# Reshaping an antibody against an ACT domain-containing protein

The target is an ACT domain-containing protein from an unclassified Hydrogenophaga, and the sequence here may be just one domain of it. Its binding site spans strands, neighbouring loops and helices.

Target sequence: MPAEHHLPTLLKQMAPSVHPEVFVFCCFSNGRLPEALSPVGSFHEPEGLTAIVPLRQAQALGLAFQFESRMVTLTIHSALDAVGFLARISAALASQGIACNVVSAFHHDHLFVPRDRLDDALRALDELSRSG

The binder is an antibody Fv, numbered sequentially along its heavy and light chains.

Starting design: VH: EVQLVESGGGLVQPGGSLRLSCAASGFNINVNAIHWVRQAPGKGLEWVGWIWPEVGSTDYADSVKGRFTISADTSKNTAYLQMNSLRAEDTAVYYCARERYVFDYWGQGTLVTVSS VL: DIQMTQSPSSLSASVGDRVTITCRASQDIKKELAWYQQKPGKAPKLLIYSASRLHSGVPSRFSGSGSGTDFTLTISSLQPEDFATYYCQQSYDPPGTFGQGTKVEIK

Modelled complex:
Amino acid sequence: MPAEHHLPTLLKQMAPSVHPEVFVFCCFSNGRLPEALSPVGSFHEPEGLTAIVPLRQAQALGLAFQFESRMVTLTIHSALDAVGFLARISAALASQGIACNVVSAFHHDHLFVPRDRLDDALRALDELSRSG
Amino acid sequence: EVQLVESGGGLVQPGGSLRLSCAASGFNINVNAIHWVRQAPGKGLEWVGWIWPEVGSTDYADSVKGRFTISADTSKNTAYLQMNSLRAEDTAVYYCARERYVFDYWGQGTLVTVSS
Amino acid sequence: DIQMTQSPSSLSASVGDRVTITCRASQDIKKELAWYQQKPGKAPKLLIYSASRLHSGVPSRFSGSGSGTDFTLTISSLQPEDFATYYCQQSYDPPGTFGQGTKVEIK
């Protein structure tokens, strides 16, 4: 599918899909990812390697973690250079007091929202999709 | 329109193997969770496992761990349930279902009977 | 795992009756509860998600309420096509677990 650039189309057709796992953010100060982890995303920072991993994996390895979250994948194929999509999403969630960490990947935007706020986040996205 | 169609059910002896298919249309399975849920005759719904096909991550109910494997072929838009070491208690109708936030679409089910 | 307990396990009712089914979670699941309807020989169908939101195409006589641990499905005026088994399911903590079902039978 070609990537979508048109903001009204992105908003109307974002079609969120919630991953079944609970995810957490870990940091590895030595910059190395343990073999047993299957991150959905990672980022090298001066403080170490940030990795977003299933809670069950972090718990099995006894890792420190933050931000128990659900991953909401926006199933529309969004262009990396599209303008306004994440801005509208972030504003809608912020207006409801919902934290959101975003990974804008090659094909999709993935939202990480607090596990206790998932229903509220999905309602906010649905309202945004209708109101455009 | 979104549709899921299970196939591959049948009669199998205890200890045998069977592979079920879940063919999806109207959406791509690769960024959606596909679940298998079973229902023994006259009983309630029992979750079996899920796959997130993009990366092939899976999870399983304790009752089937080590015996059942869920896989997907995204080029065919199809998920699979490989059932090995089958037991009489595995007798059930097997459904596949899409989860975006809840199980919003289910297939019609396919019957697996495990008996001598 | 979060256990889901439905009450009653079955009930008999007449067309036009108001029917109430409850579902209790073993721990706080916020509003992450769905209700499904299943007729004999058919796959389950989604009725309600997020405790109270009707799925597209579901008649307005169906409603859901509750949060935390106690949830209710209500059918305001039972119709002949509503005789079925109803299941709740939590989606707060993987794996999502189902209640044992409530069978609604014609009186």

On the target, the strands and loops present S17 through E21, along with R70, T73 and T75. Nearby, R115 leads into a helix that mixes the nonpolar L118 and L122 with charged residues.

All structures and binding changes here come from a model's predictions, not from measurements. Each variant is built on and compared with the current lead, initially the starting design.

## Heavy R to D at position 100, light R to Y at position 53

Do these swaps strengthen, weaken or preserve binding? They weaken it, by the model's estimate.

Heavy R100, in CDR-H3, rests against target S17 and makes a backbone hydrogen bond with V18, whereas aspartate only grazes that strand. In CDR-L2, tyrosine keeps light R53's contact with target R123 but gives up its salt bridge to D126. Either loss could matter, and neither swap is kept.

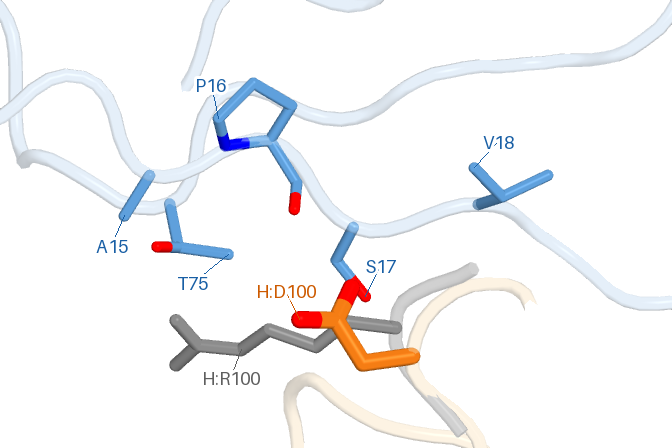
Heavy R to D at position 100, with the old side chain gray, the new one orange and target residues including P16, S17 and V18 blue. In every panel, a dashed line is a polar contact in that particular model; the text follows the consensus of the predictions, so the two can differ.

## Heavy V to Q at position 31, light Y to F at position 92

Is this pair positive, negative or null for affinity? Negative, the model predicts.

Heavy V31, in CDR-H1, touches target T73, T75 and H108; of these, glutamine keeps only T75. Removing the hydroxyl from light Y92, in CDR-L3, costs a hydrogen bond to target D116. The two effects cannot be separated, and the lead stands.

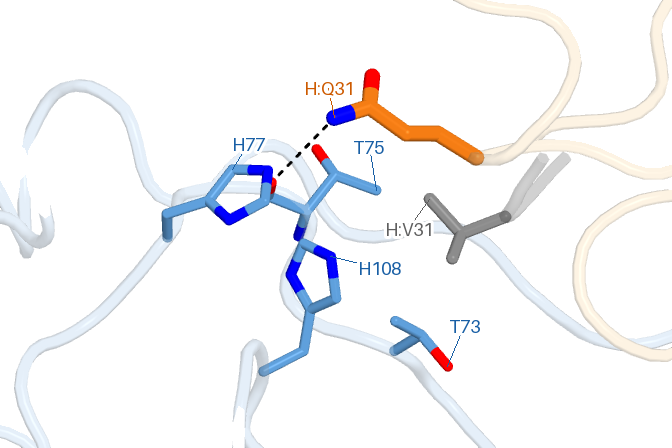
Heavy V to Q at position 31, beside target T73, T75 and H108.

## Heavy E to L at position 54, heavy Y to V at position 101, light K to R at position 30

Up, down or flat: where does predicted binding go with these swaps? Up.

Heavy E54, in CDR-H2, has no stable partner, while leucine settles against target T73 and T75, plausibly suiting their methyl groups. Heavy position 101 trades contact with target L122 for D119. Light position 30 leaves target D116 and sits near the like-charged R115.

The binder also shifts. Heavy W52 gains a hydrogen bond to target S17, heavy E99 a salt bridge to R70 and heavy R100 contact with L122, while heavy V31 loses its packing. No single swap can claim the gain, and all three enter the lead.

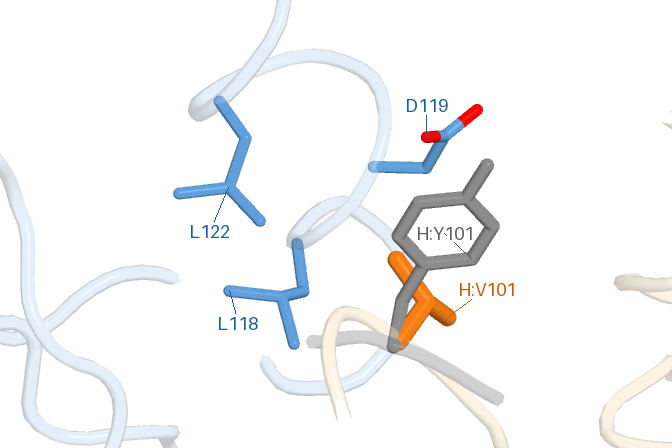
Heavy Y to V at position 101, near target L118, D119 and L122, with the old binder overlaid on the new pose.

## Heavy W to Q at position 50, heavy R to I at position 100

What happens to binding with this pair? It is predicted to become much weaker.

The broad ring of heavy W50 covers target H19, P20 and E21, but glutamine reaches only P20. Heavy R100 now lies against target L122 and forms a salt bridge with D126; the shorter, uncharged isoleucine merely brushes the surface. Lost coverage and lost charge pairing may both contribute, and the pair is dropped.

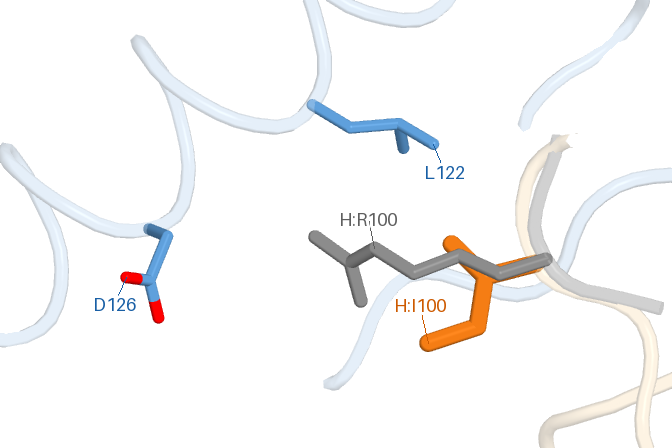
Heavy R to I at position 100, with target L122 and D126.

## Heavy W to Y at position 52

Suppose tyrosine sits here. Is this a poorer binder? No, it is predicted to be about as good.

Tyrosine retains the hydrogen bond to target S17 and the packing across V18, H19 and P20. It loses tryptophan's reach to M71 and T73 and its bond to the V18 backbone. A ring with a hydrogen-bond donor seems to do most of the job. The lead keeps heavy W52.

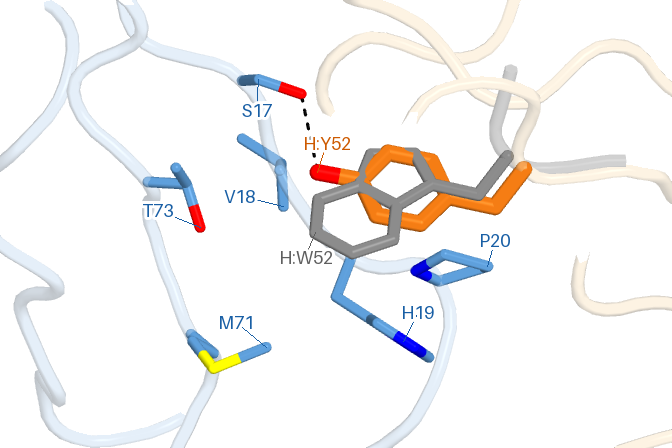
Heavy W to Y at position 52, with target S17 through P20, M71 and T73.

## Heavy V to N at position 31

Does asparagine strengthen, weaken or preserve binding? It strengthens it, by this prediction.

Both residues hydrogen-bond to target S17 through their backbone, and elsewhere heavy V101 gains contact with target L118. The local contacts do not explain the improvement, though a polar residue may suit a position that no longer packs against the target. Heavy N31 joins the lead.

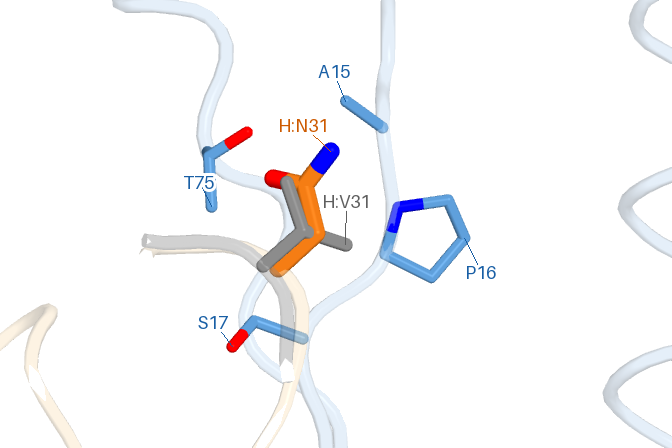
Heavy V to N at position 31, near target P16, S17 and T75.

## Heavy A to L at position 33

How would you rate this swap for affinity: positive, negative or null? Strongly negative, as modelled.

Either side chain touches target P20. With leucine, however, heavy N30 loses its backbone hydrogen bond to target S17, and heavy W50 loses H19 and E21. The extra bulk probably wedges apart a close fit, so alanine stays.

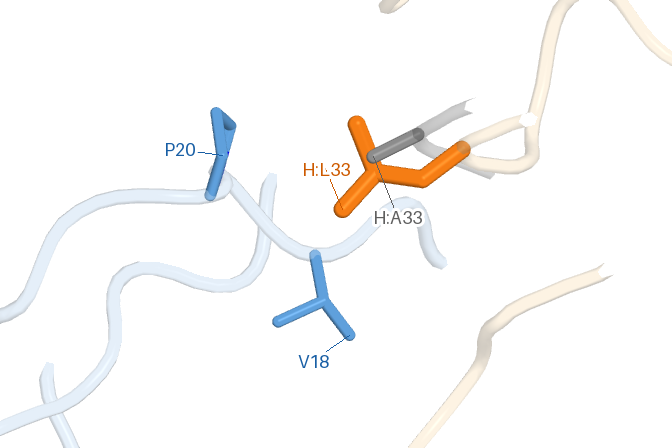
Heavy A to L at position 33, beside target V18 and P20.

## Light E to D at position 32

Does binding go up, down or stay flat? Roughly flat, the model suggests.

Light E32, in CDR-L1, forms a salt bridge with target R115. Aspartate, one carbon shorter, finds no lasting contact, which suggests that this bridge adds little. The current lead keeps glutamate.

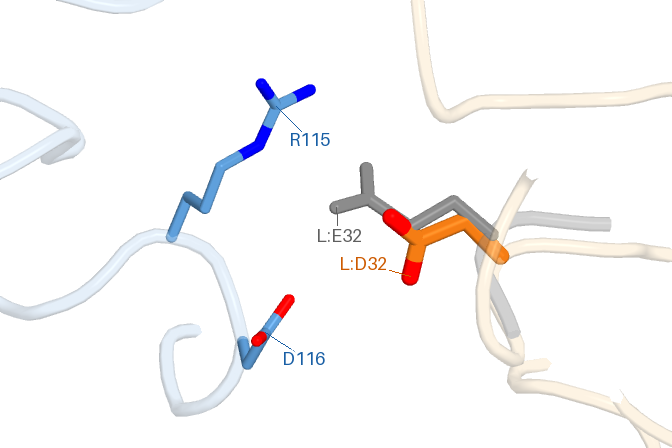
Light E to D at position 32, with target R115 and D116.

## Heavy L to A at position 54, light R to I at position 30, light D to F at position 93

What happens if we make these swaps together? Predicted binding falls sharply.

Alanine gives up heavy L54's packing against target T73 and T75. Light I30 removes a like charge near target R115 but scarcely touches it. Light F93 reaches target L55, R56 and Q59, where aspartate only skims R115. The lost threonine contacts are a plausible cause, though not an isolated one. None of the swaps is kept.

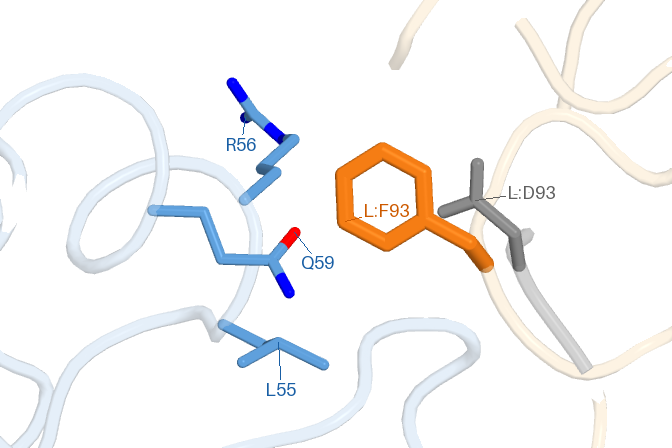
Light D to F at position 93, near target L55, R56 and Q59.

## Light E to Y at position 32

Suppose tyrosine replaces this glutamate. Does the binder become poorer? Yes, according to the prediction.

The salt bridge to target R115 gives way to packing against R115 and D116 and a hydrogen bond to the D116 backbone. Since aspartate loses the same bridge harmlessly, the ring's bulk or the missing negative charge may be responsible; the contacts alone do not say. The lead is unchanged.

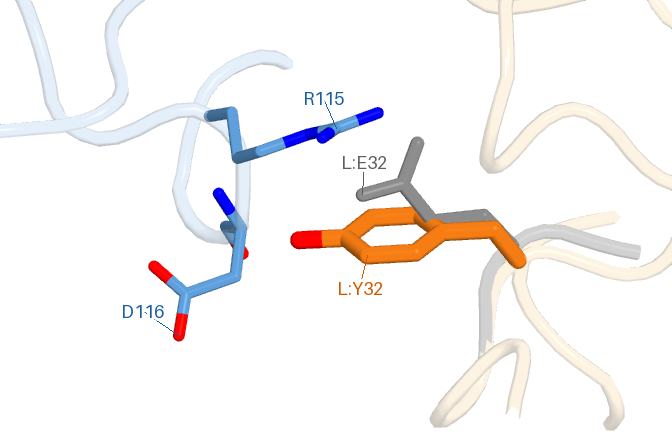
Light E to Y at position 32, with target R115 and D116.

## Heavy W to F at position 52, heavy R to W at position 100, light P to W at position 94

What is your best estimate: is binding strengthened, weakened or preserved? Weakened, as computed.

Heavy F52 still covers target S17 through P20, but its ring cannot make tryptophan's hydrogen bonds. Heavy W100 touches target P16 and L122 while forfeiting salt bridges to D119 and D126. Light W94 binds at target P20 in place of proline's contacts with V22 and R56. The lost polar links may outweigh the new packing, and the variant is set aside.

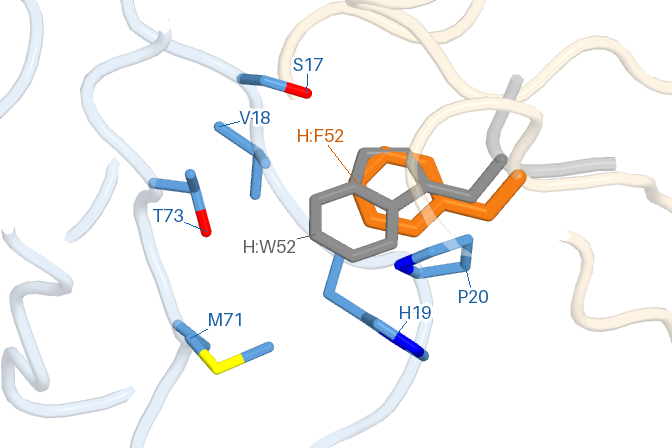
Heavy W to F at position 52, with target S17 through P20, M71 and T73.

## Heavy L to I at position 54

Is isoleucine positive, negative or null for predicted affinity? Null, most likely.

It keeps leucine's contact with target T75 and loses T73. A similarly sized nonpolar side chain appears sufficient here. Leucine remains in the lead.

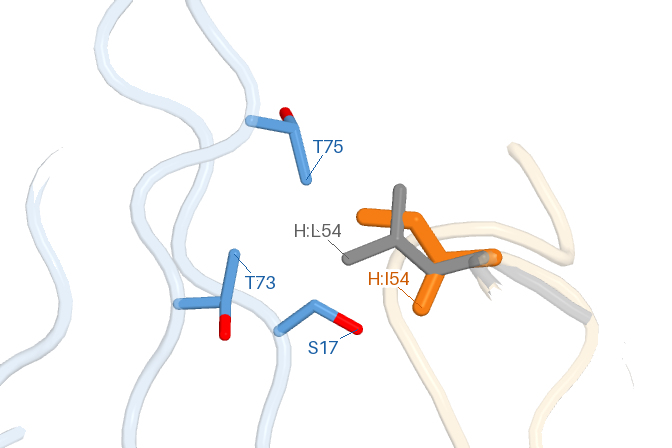
Heavy L to I at position 54, near target S17, T73 and T75.

## Heavy W to N at position 52, light D to F at position 93

Up, down or flat: how does this pair affect binding? Far down, in the model.

Of heavy W52's broad contacts, asparagine retains only target P20, and the hydrogen bonds disappear. Light F93 again leaves target R115 for L55 and Q59. Losing the ring is a likely cause, but both variants carrying light F93 fare very badly, so it may share the blame. Both swaps are dropped.

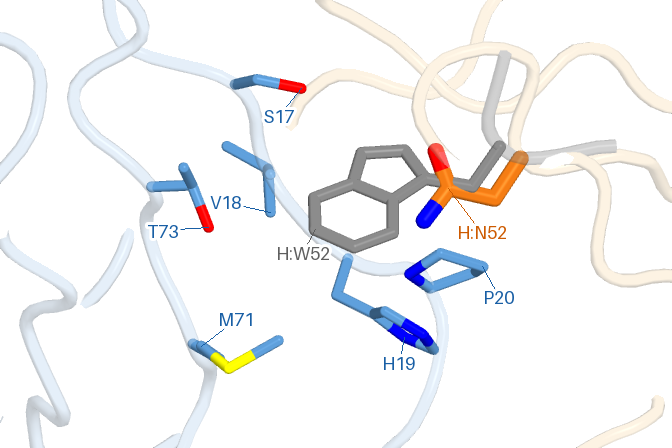
Heavy W to N at position 52, with target S17 through P20, M71 and T73.

## Heavy E to Q at position 99, light P to Y at position 94

What happens to binding with these two swaps? It is predicted to improve.

Heavy position 99 exchanges its salt bridge to target R70 for packing against P20. Light Y94 lies against target E21 and R56, replacing proline's V22 contact and backbone bond to R56. Elsewhere, heavy N31 loses its bond to target S17, and heavy R100 its bridge to D126. A closer fit around P20 and E21 may outweigh these losses, although neither swap is tested alone. Both are kept.

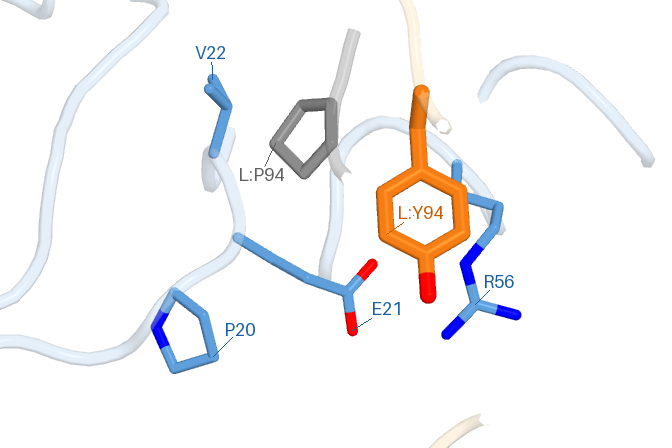
Light P to Y at position 94, with target P20, E21, V22 and R56.

## The resulting design

This last variant is the best overall, with a confidently modelled interface and far better predicted binding than the start. It carries heavy N31, L54, Q99 and V101, plus light R30 and Y94.

Final design: VH: EVQLVESGGGLVQPGGSLRLSCAASGFNINNNAIHWVRQAPGKGLEWVGWIWPLVGSTDYADSVKGRFTISADTSKNTAYLQMNSLRAEDTAVYYCARQRVVFDYWGQGTLVTVSS VL: DIQMTQSPSSLSASVGDRVTITCRASQDIRKELAWYQQKPGKAPKLLIYSASRLHSGVPSRFSGSGSGTDFTLTISSLQPEDFATYYCQQSYDYPGTFGQGTKVEIK

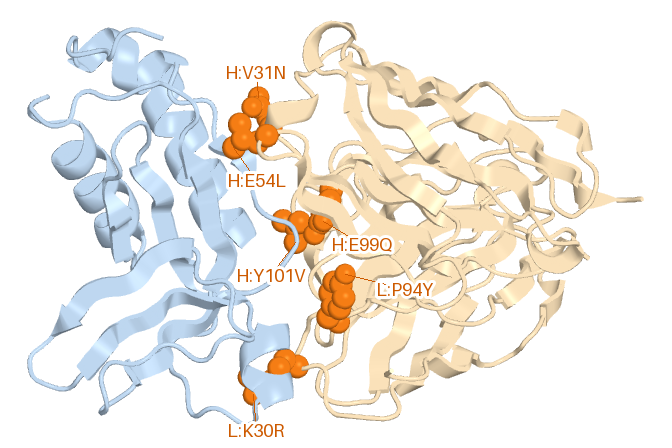
The final complex, with the target pale blue, the binder pale orange and side chains that differ from the start shown as orange spheres.

## What this target wants from a binder

The predictions favor close coverage of target S17 through E21. That means a hydrogen-bonding aromatic, W or Y, at heavy 52, a small residue at heavy 33, and probably a broad ring at heavy 50. They also favor N over V at heavy 31, and L or I at heavy 54 beside the target threonines. Heavy Q99 and light Y94 are favored as a pair.

On the helical side, heavy R100 seems useful for combining contact with target L122 and a salt bridge to D119. Light Y49 and R53 also engage D119, while light Y92 holds target R115. Light 32 accepts either acidic residue.

The predictions argue against bulk at heavy 33 and tyrosine at light 32. Combined swaps also cast doubt on shrinking heavy 50, 52 or 54, replacing heavy R100, and placing phenylalanine at light 93. Overall, they appear to reward a snug fit around target P20 more than simply adding contacts.